Q: What are the target and the starting binder?

A: The target is the bacterial UPF0225 protein A3738_04075: MNPSCPCGSDCSYEQCCGAIHSGRREAQTAEQLMRSRYSAFVKNDLDYLVHSWHPSHRPNDLKLEETNWIGLKIIETRLGQKDDEEGWVHFVARYKVNGKAEKIVENSHFSRIDGRWVYVEAQSND

The binder is a nanobody, numbered sequentially along its chain: EVQLVESGGGLVQAGGSLRLSCVASGIISSNSAMAWYRQPPGNERDWVATIRRDYTKYADSVKGRFTVSRDNAKNTLYLQMNSLEPEDTATYYCWDRRNDIWGQGTLVTVSS

Computed backbone of the complex, before any changes:
């Protein structure tokens, strides 16, 4: 049985973010990388978050808190296509605290390092 | 700093078996994903198998024939290859996902 991908794509985890997590496929766009990182938060895969973070911006002691994630919505993207060197993904990620829905809204910057998409940092606007 | 060294490649007849090893020079936790890839002569590198504490995954072309395993005490990743076929001929590489570190590869040649 192939469970649905947490990122909200129409494919199974195995064929979507799971393939990226295992190294079977690489994220080809900034949006795909963002979705893979969201799914890694859901799966508590700290090692993948380290792998997919720009080394110059990554926290030295990254830790994951267990969070009840309930959905991801991509609002828009700027650049971040197969031939781009940078991209921005504006998204809403929702989670629950004490039965109440909460959200994170972020415009995330992504870039390539040695041909591979990585997360750089959250942009400070809005 | 982690370095990876593959070994165990060689010439084997079709239908045969071979076991590859990948020894890491640094400490690798059981939570690190590690993988095998292969590059057939004149072709791109293809994913073969991945192992992490909570899963193993295999390319369709090797399911049922290859088994990936690791021995954390020896800091070693293994690939057991059974029922080998000429199309399995390739240089096999070990990969550590966390550090994006590759070994130098070990050549496997499967004769008909």
């Amino acid at each position: 049985m192939n469970p649905s991908c947490p990122c909200g794509s129409d494919c199974s985890y195995e064929q979507c973010c799971g393939a990226i997590h295992s190294g079977r496929r690489e994220a080809q766009t900034a949006e795909q990388l963002m979705r893979s990182r969201y799914s890694a938060f859901v799966k508590n895969d700290l090692d993948y978050l380290v792998h997919s973070w720009h080394p110059s911006h990554r926290p030295n002691d990254l830790k994951l808190e267990e969070t009840n994630w309930i959905g991801l919505k991509i609002i828009e993207t700027r650049l971040g296509q197969k031939d781009d060197e940078e991209g921005w993904v504006h998204f809403v990620a929702r989670y629950k605290v004490n039965g109440k829905a909460e959200k994170i809204v972020e415009n995330s910057h992504f870039s390539r390092i040695d041909g591979r998409w990585v997360y750089v940092e959250a942009q400070s606007n809005d | 700093e982690v370095q990876l060294v593959e070994s165990g490649g060689g010439l084997v007849q079709a239908g045969g078996s071979l076991r590859l090893s990948c020894v890491a020079s640094g400490i690798i936790s059981s939570n690190s994903a590690m993988a095998w890839y292969r590059q057939p002569p004149g072709n791109e590198r293809d994913w073969v198998a991945t192992i992490r504490r909570d899963y193993t995954k295999y390319a369709d072309s090797v399911k049922g024939r290859f088994t990936v395993s690791r021995d954390n005490a020896k800091n070693t990743l293994y690939l057991q290859m059974n029922s080998l076929e000429p199309e399995d001929t390739a240089t096999y590489y070990c990969w550590d996902r966390r550090n994006d570190i590759w070994g130098q590869g070990t050549l496997v040649t499967v004769s008909s």

Q: Where is the site?

A: It spans the target's helical residues Y13, E14, G18, H21, S22, K43, D47, Y48 and H51, and loop residues G23, R24, N44 and D45. Structures and binding changes alike come from a model's predictions, not from measurements. Each mutant substitutes binder residues in the reference, the best design so far.

Q: What does N31->Y + T50->Y + K57->Y do?

A: N31 in CDR1 grazes target D47. In CDR2, T50 hydrogen-bonds to target S22's backbone and K57 forms a salt bridge with target E14. The modelled interaction gets stronger, making this the reference. Y50 rests against target H21 and S22, and Y57 against Y13 and E14, while Y31 remains peripheral. Binder W47 and R52 gain backbone hydrogen bonds to target S22 and N44, though binder D100 loses its salt bridge to target R116. Broader aromatic contact may outweigh the lost polar bonds.

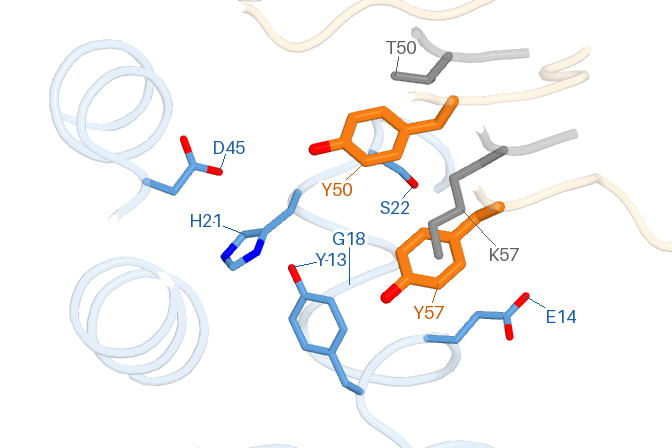
K57->Y and T50->Y near target Y13, E14, H21 and S22, with old side chains gray, new ones orange and target residues blue. In every panel, a dashed line is a polar contact in that particular model; the text follows the consensus of the predictions, so the two can differ.

Q: How about Y31->A + Y50->L?

A: Y31 skims target D47, and Y50 lies against H21 and S22. The predicted effect is strongly negative, with no reliable placement of the binder. Leucine may be a poor replacement for the flat ring at 50.

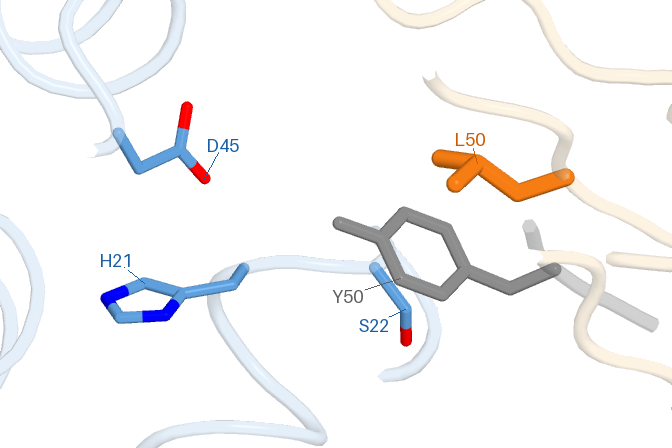
Y50->L near target H21, S22 and D45.

Q: And Y57->F + R97->I + R98->F?

A: Y57 covers target Y13 and E14. In CDR3, R97 hydrogen-bonds to target H21's backbone, pairs with D45 and leans on Y48 and H51, while R98 pairs with target D47. The modelled interaction gets much weaker, leaving the pose uncertain. Hydrophobic side chains cannot replace those salt bridges, which may explain it.

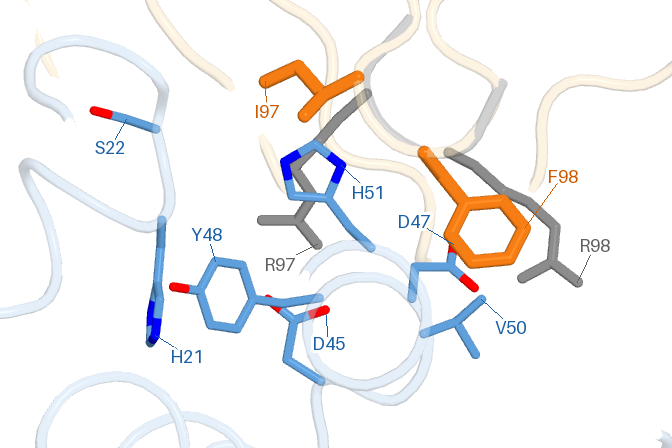
R97->I and R98->F overlaid on the reference pose, near target H21, D45 and D47.

Q: What happens with Y31->S + A35->F + Y50->L?

A: Y31 and CDR1's A35 brush target D47 and S22 respectively, and Y50 meets H21 and S22. The predicted effect is negative. The binder docks differently, with F35 on target L46 and D47, L50 on D47 and V50, and S31 making no steady contact. Phenylalanine's bulk may not fit the earlier arrangement.

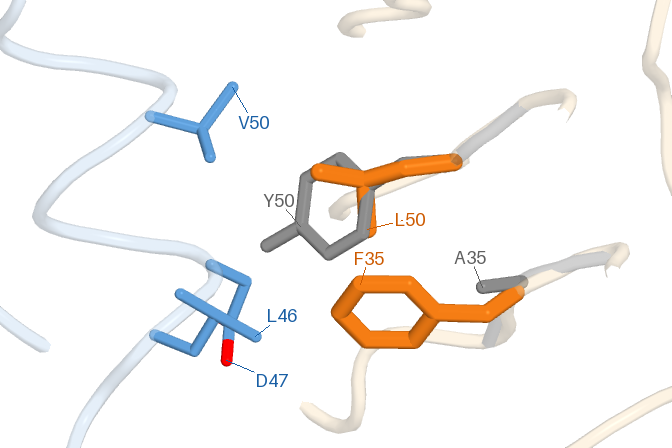
Y50->L and A35->F near target L46, D47 and V50, with the old binder overlaid on the new pose.

Q: What about A35->T + R52->K + Y58->N?

A: In CDR2, R52 pairs with target D45 and hydrogen-bonds to N44's backbone. A35 grazes target S22, and Y58 grazes E14 and R24. A much weaker modelled interaction follows, without a dependable pose. Lysine keeps the charge but may lack the geometry to reach both partners.

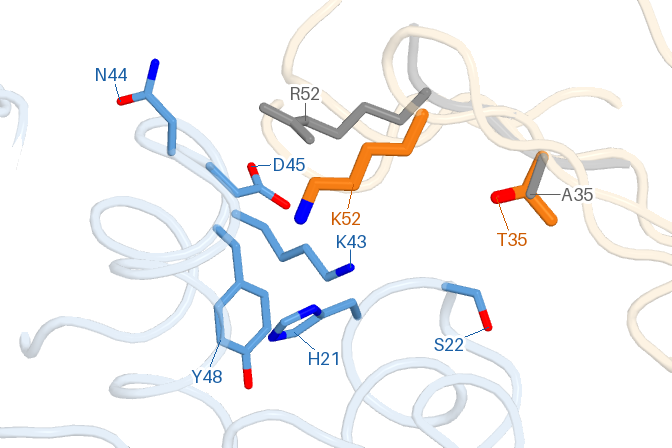
R52->K and A35->T overlaid on the reference pose, near target S22, N44 and D45.

Q: How does Y50->W + Y55->W fare?

A: Y50 sits on target H21 and S22, while Y55 in CDR2 skims K43. The predicted effect is sharply negative, and docking becomes uncertain. Tryptophan may be too bulky at one or both positions.

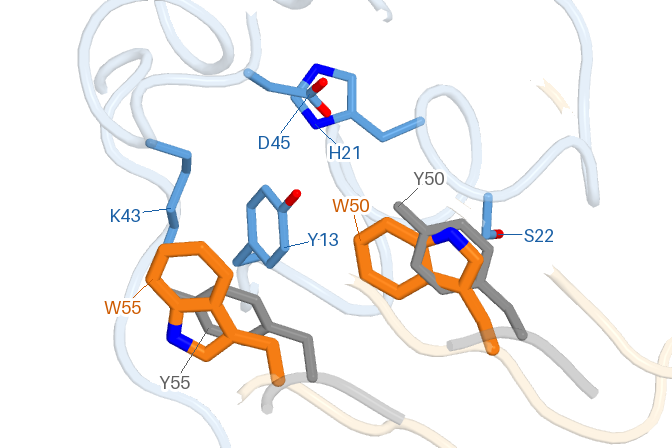
Y50->W and Y55->W near target H21, S22 and K43.

Q: And Y50->Q + Y58->R?

A: Y50 contacts target H21 and S22, and Y58 lies lightly against E14 and R24. The modelled interaction weakens greatly, with no settled pose. Glutamine lacks the ring's surface, and arginine could be repelled by target R24.

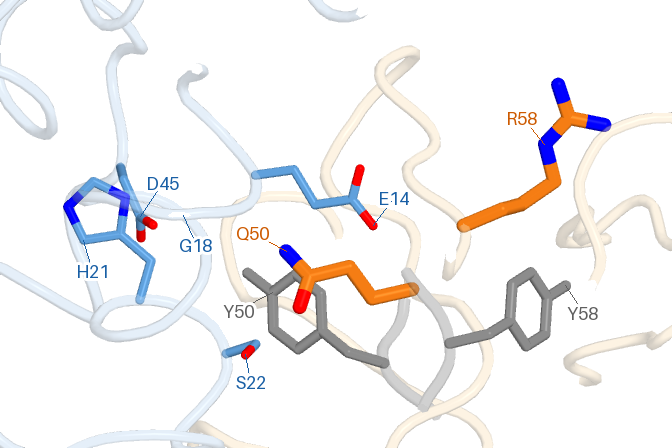
Y50->Q and Y58->R near target E14, H21 and S22.

Q: What comes of R53->L + Y57->H + R97->Y?

A: R53 in CDR2 brushes target K43, Y57 covers Y13 and E14, and R97 links H21, D45, Y48 and H51. The predicted effect is heavily negative, and no trustworthy pose emerges. Tyrosine at 97 could offer packing but no salt bridge, one plausible cause.

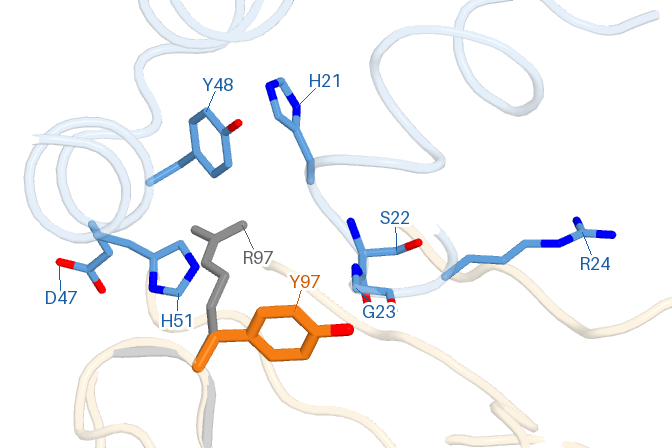
R97->Y overlaid on the reference pose, near target H21, Y48 and H51.

Q: What about R52->T + Y58->K + R97->V?

A: Both arginines pair with target D45, and Y58 grazes E14 and R24. The modelled interaction is far weaker and the placement unresolved. Leaving that aspartate without either positive partner is probably costly.

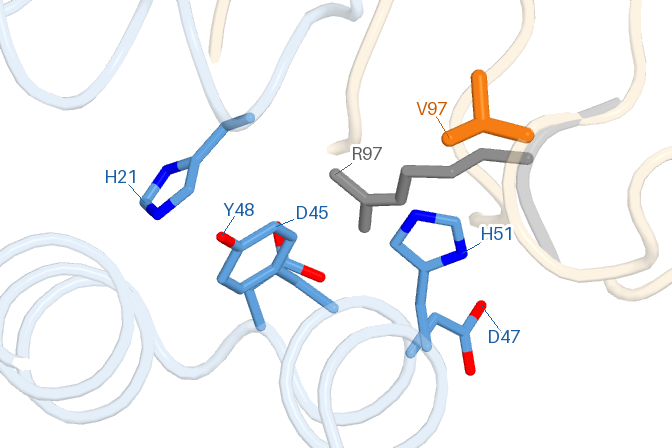
R97->V overlaid on the reference pose, near target H21, D45 and Y48.

Q: And Y50->R + W95->Q + R97->Q?

A: Y50 rests on target H21 and S22, CDR3's W95 on G23, and R97 pairs with D45. A large negative effect is predicted, with no clear pose. Two aromatic surfaces and a salt bridge go at once, so their shares cannot be separated.

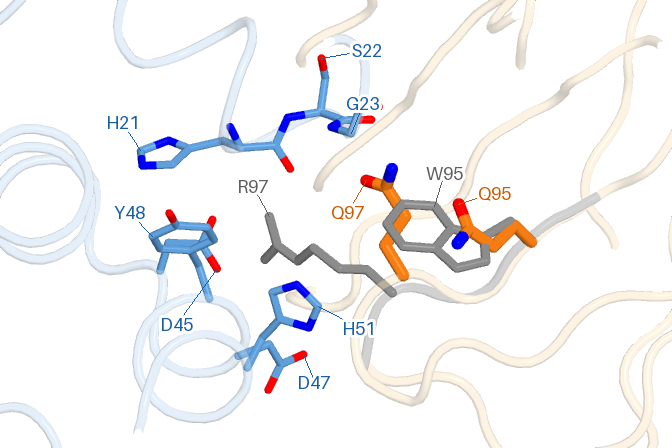
R97->Q and W95->Q overlaid on the reference pose, near target H21, G23 and D45.

Q: What does Y50->T + Y55->D do?

A: Y50 covers target H21 and S22, and Y55 just reaches K43. The modelled interaction gets weaker. T50 restores its hydrogen bond to target S22's backbone but leaves H21, and D55 finds no steady partner. Binder W47 and R52 lose their backbone bonds to target S22 and N44, suggesting that Y50 helps position its neighbours.

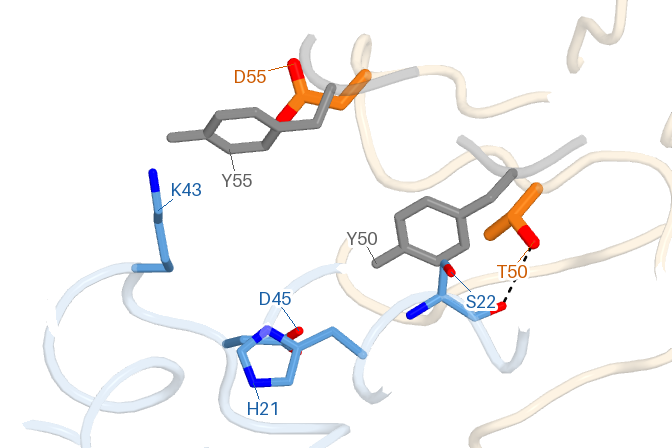
Y50->T and Y55->D near target H21, S22 and K43.

Q: How about Y55->D + R98->A?

A: Y55 skims target K43, while R98 forms a salt bridge with D47. The predicted effect is strongly positive, and this becomes the reference. D55 now forms a salt bridge with target K43, and A98 still touches D47. The new charge pair may help, but it is absent from the previous mutant, so it seems to depend on context. Removing R98's bulk may also let the binder settle.

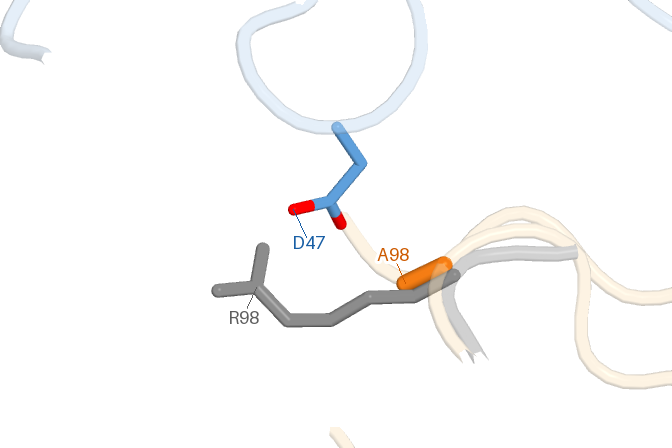
R98->A beside target D47.

Q: And S32->A + R53->G + Y57->E?

A: S32 in CDR1 grazes target D47, R53 grazes K43, and Y57 lies on Y13 and E14. The modelled interaction becomes much weaker. E57 sits near target E14, where like charges probably repel. G53 has no steady contact, and binder D55 and A98 lose target K43 and D47.

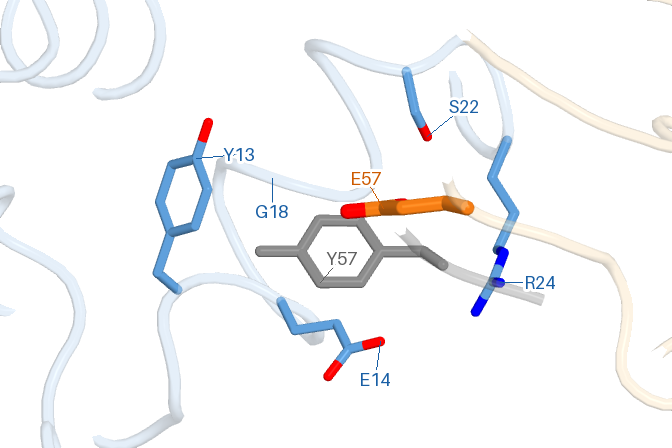
Y57->E near target Y13 and E14.

Q: What happens with A35->G + R97->L?

A: A35 brushes target S22, and R97 engages H21, D45, Y48 and H51. The predicted effect is severely negative, leaving the docking in doubt. Leucine offers neither charge nor a side-chain hydrogen bond, a likelier cause than losing A35's methyl group.

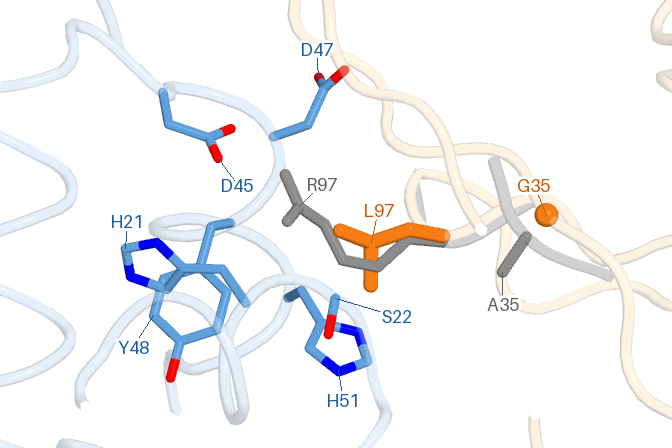
R97->L and A35->G overlaid on the reference pose, near target H21, S22 and D45.

Q: What about Y31->L + Y50->N + Y58->H?

A: Y31 skims target D47, Y50 meets H21 and S22, and Y58 has a backbone hydrogen bond with R24. The modelled interaction weakens drastically, without a reliable pose. Asparagine may be too small to stand in for the ring at 50.

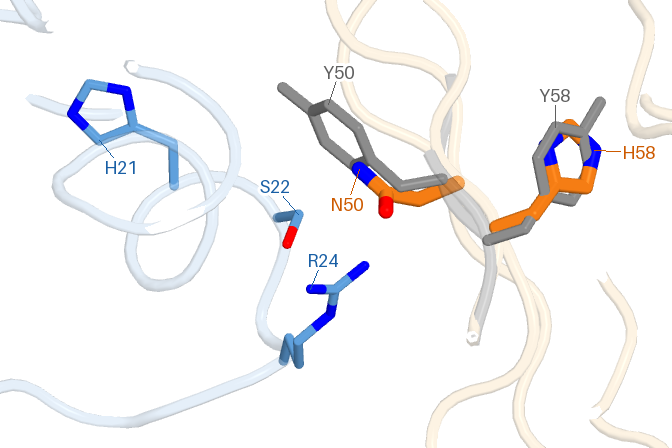
Y50->N and Y58->H overlaid on the reference pose, near target H21, S22 and R24.

Q: And Y31->S + M34->L?

A: Both lie in CDR1, where Y31 grazes target D47 and M34 has no steady target contact. The predicted effect is positive, so this is the new reference. Neither new residue holds a steady contact, so the interface does not explain the gain.

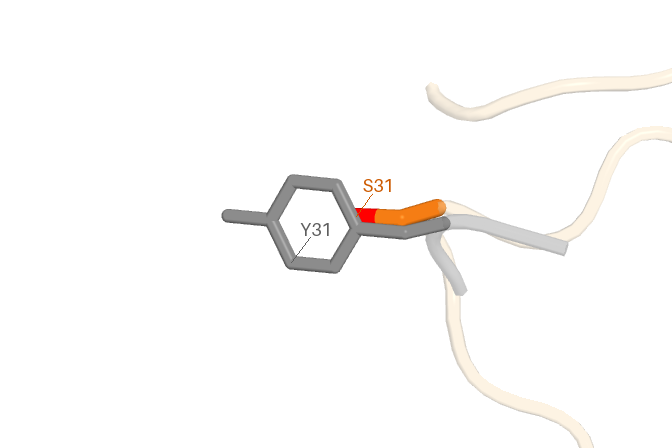
Y31->S, with no target residue close enough to draw.

Q: How does Y50->T + R52->Q + A98->S fare?

A: Y50 covers target H21 and S22, R52 holds N44 and D45, and A98 touches D47. The result is a weaker modelled interaction. T50, Q52 and S98 hydrogen-bond to target S22, D45 and D47 respectively. These bonds apparently cannot repay the lost ring and salt bridge, or binder W47's lost contact with target S22 and G23.

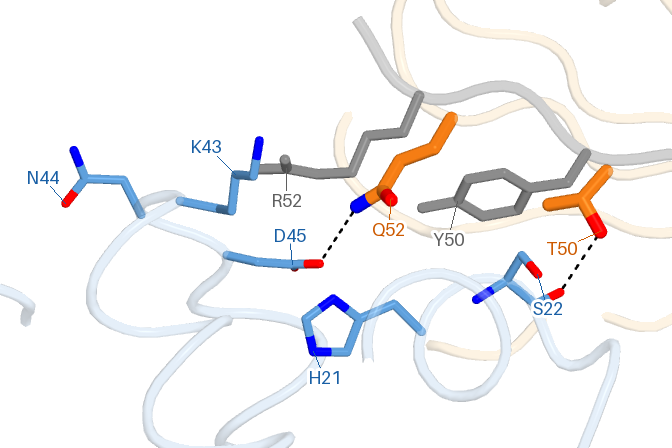
R52->Q and Y50->T near target H21, S22, N44 and D45.

Q: What does R52->N + R97->S do?

A: Both arginines pair with target D45, and R97 here also pairs with D47. The predicted effect is very negative. N52 touches target D45 and hydrogen-bonds to K43's backbone, while S97 has only a backbone bond with H51. Binder D55 also loses target K43. Short neutral side chains seem unable to replace the salt bridges.

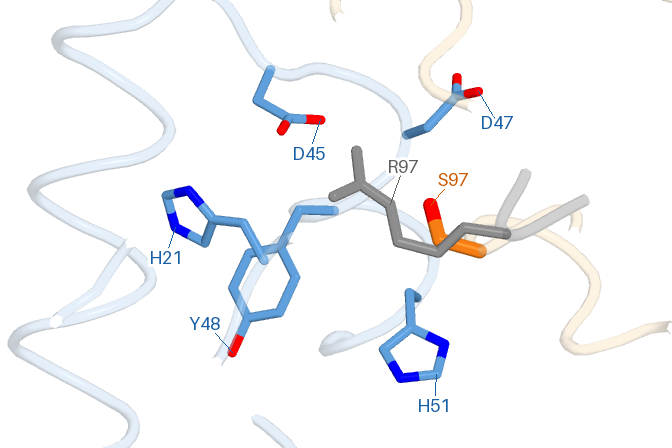
R97->S near target D45, D47 and H51.

Q: And D55->V + R97->T?

A: D55 pairs with target K43, and R97 with D45 and D47. The modelled interaction gets far weaker, and the pose is uncertain. Removing complementary charges at both positions is the likely reason.

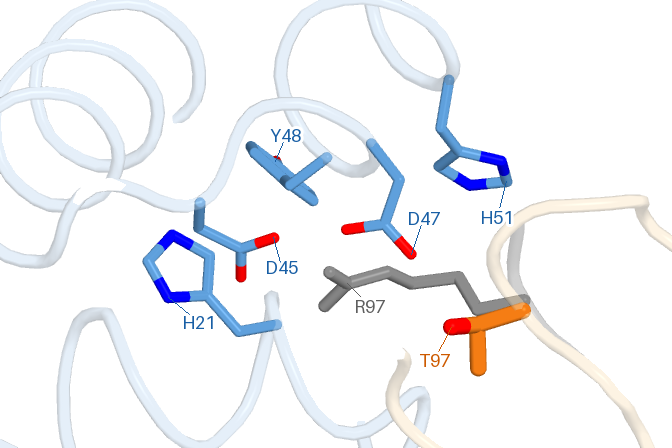
R97->T overlaid on the reference pose, near target H21, D45 and D47.

Q: Which design comes out best?

A: It is the one carrying N31->S + M34->L + T50->Y + Y55->D + K57->Y + R98->A relative to the start, with a much stronger modelled interaction and a confidently predicted interface: EVQLVESGGGLVQAGGSLRLSCVASGIISSSSALAWYRQPPGNERDWVAYIRRDDTYYADSVKGRFTVSRDNAKNTLYLQMNSLEPEDTATYYCWDRANDIWGQGTLVTVSS

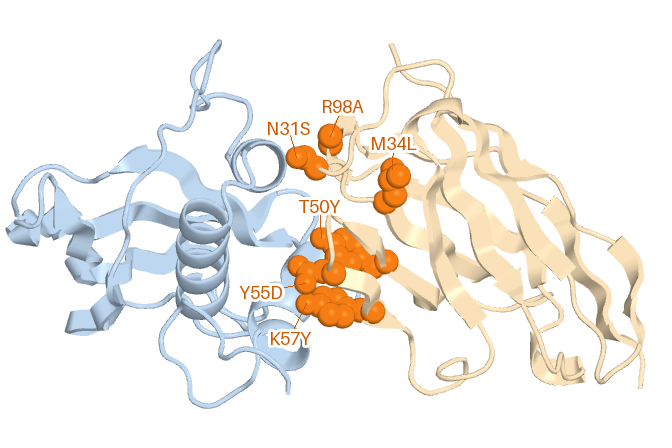
The final complex, with the target pale blue, the binder pale orange and side chains that differ from the start as orange spheres.

Q: What does this target want from a binder?

A: The predictions favor arginines at binder positions 52 and 97 facing the target's acidic D45, with R97 also reaching D47, H21's backbone, Y48 and H51. They favor tyrosine at 50 against target H21 and S22, and at 57 against Y13 and E14. Aspartate at 55 opposite target K43 does well together with a small alanine at 98. Binder Y37, W47 and W95 complete the interface along target S22 to R24.

The predictions disfavor replacing R52, R97 or Y50, and placing an acid beside target E14. Every mutant changes several residues, so these preferences are inferred from combinations.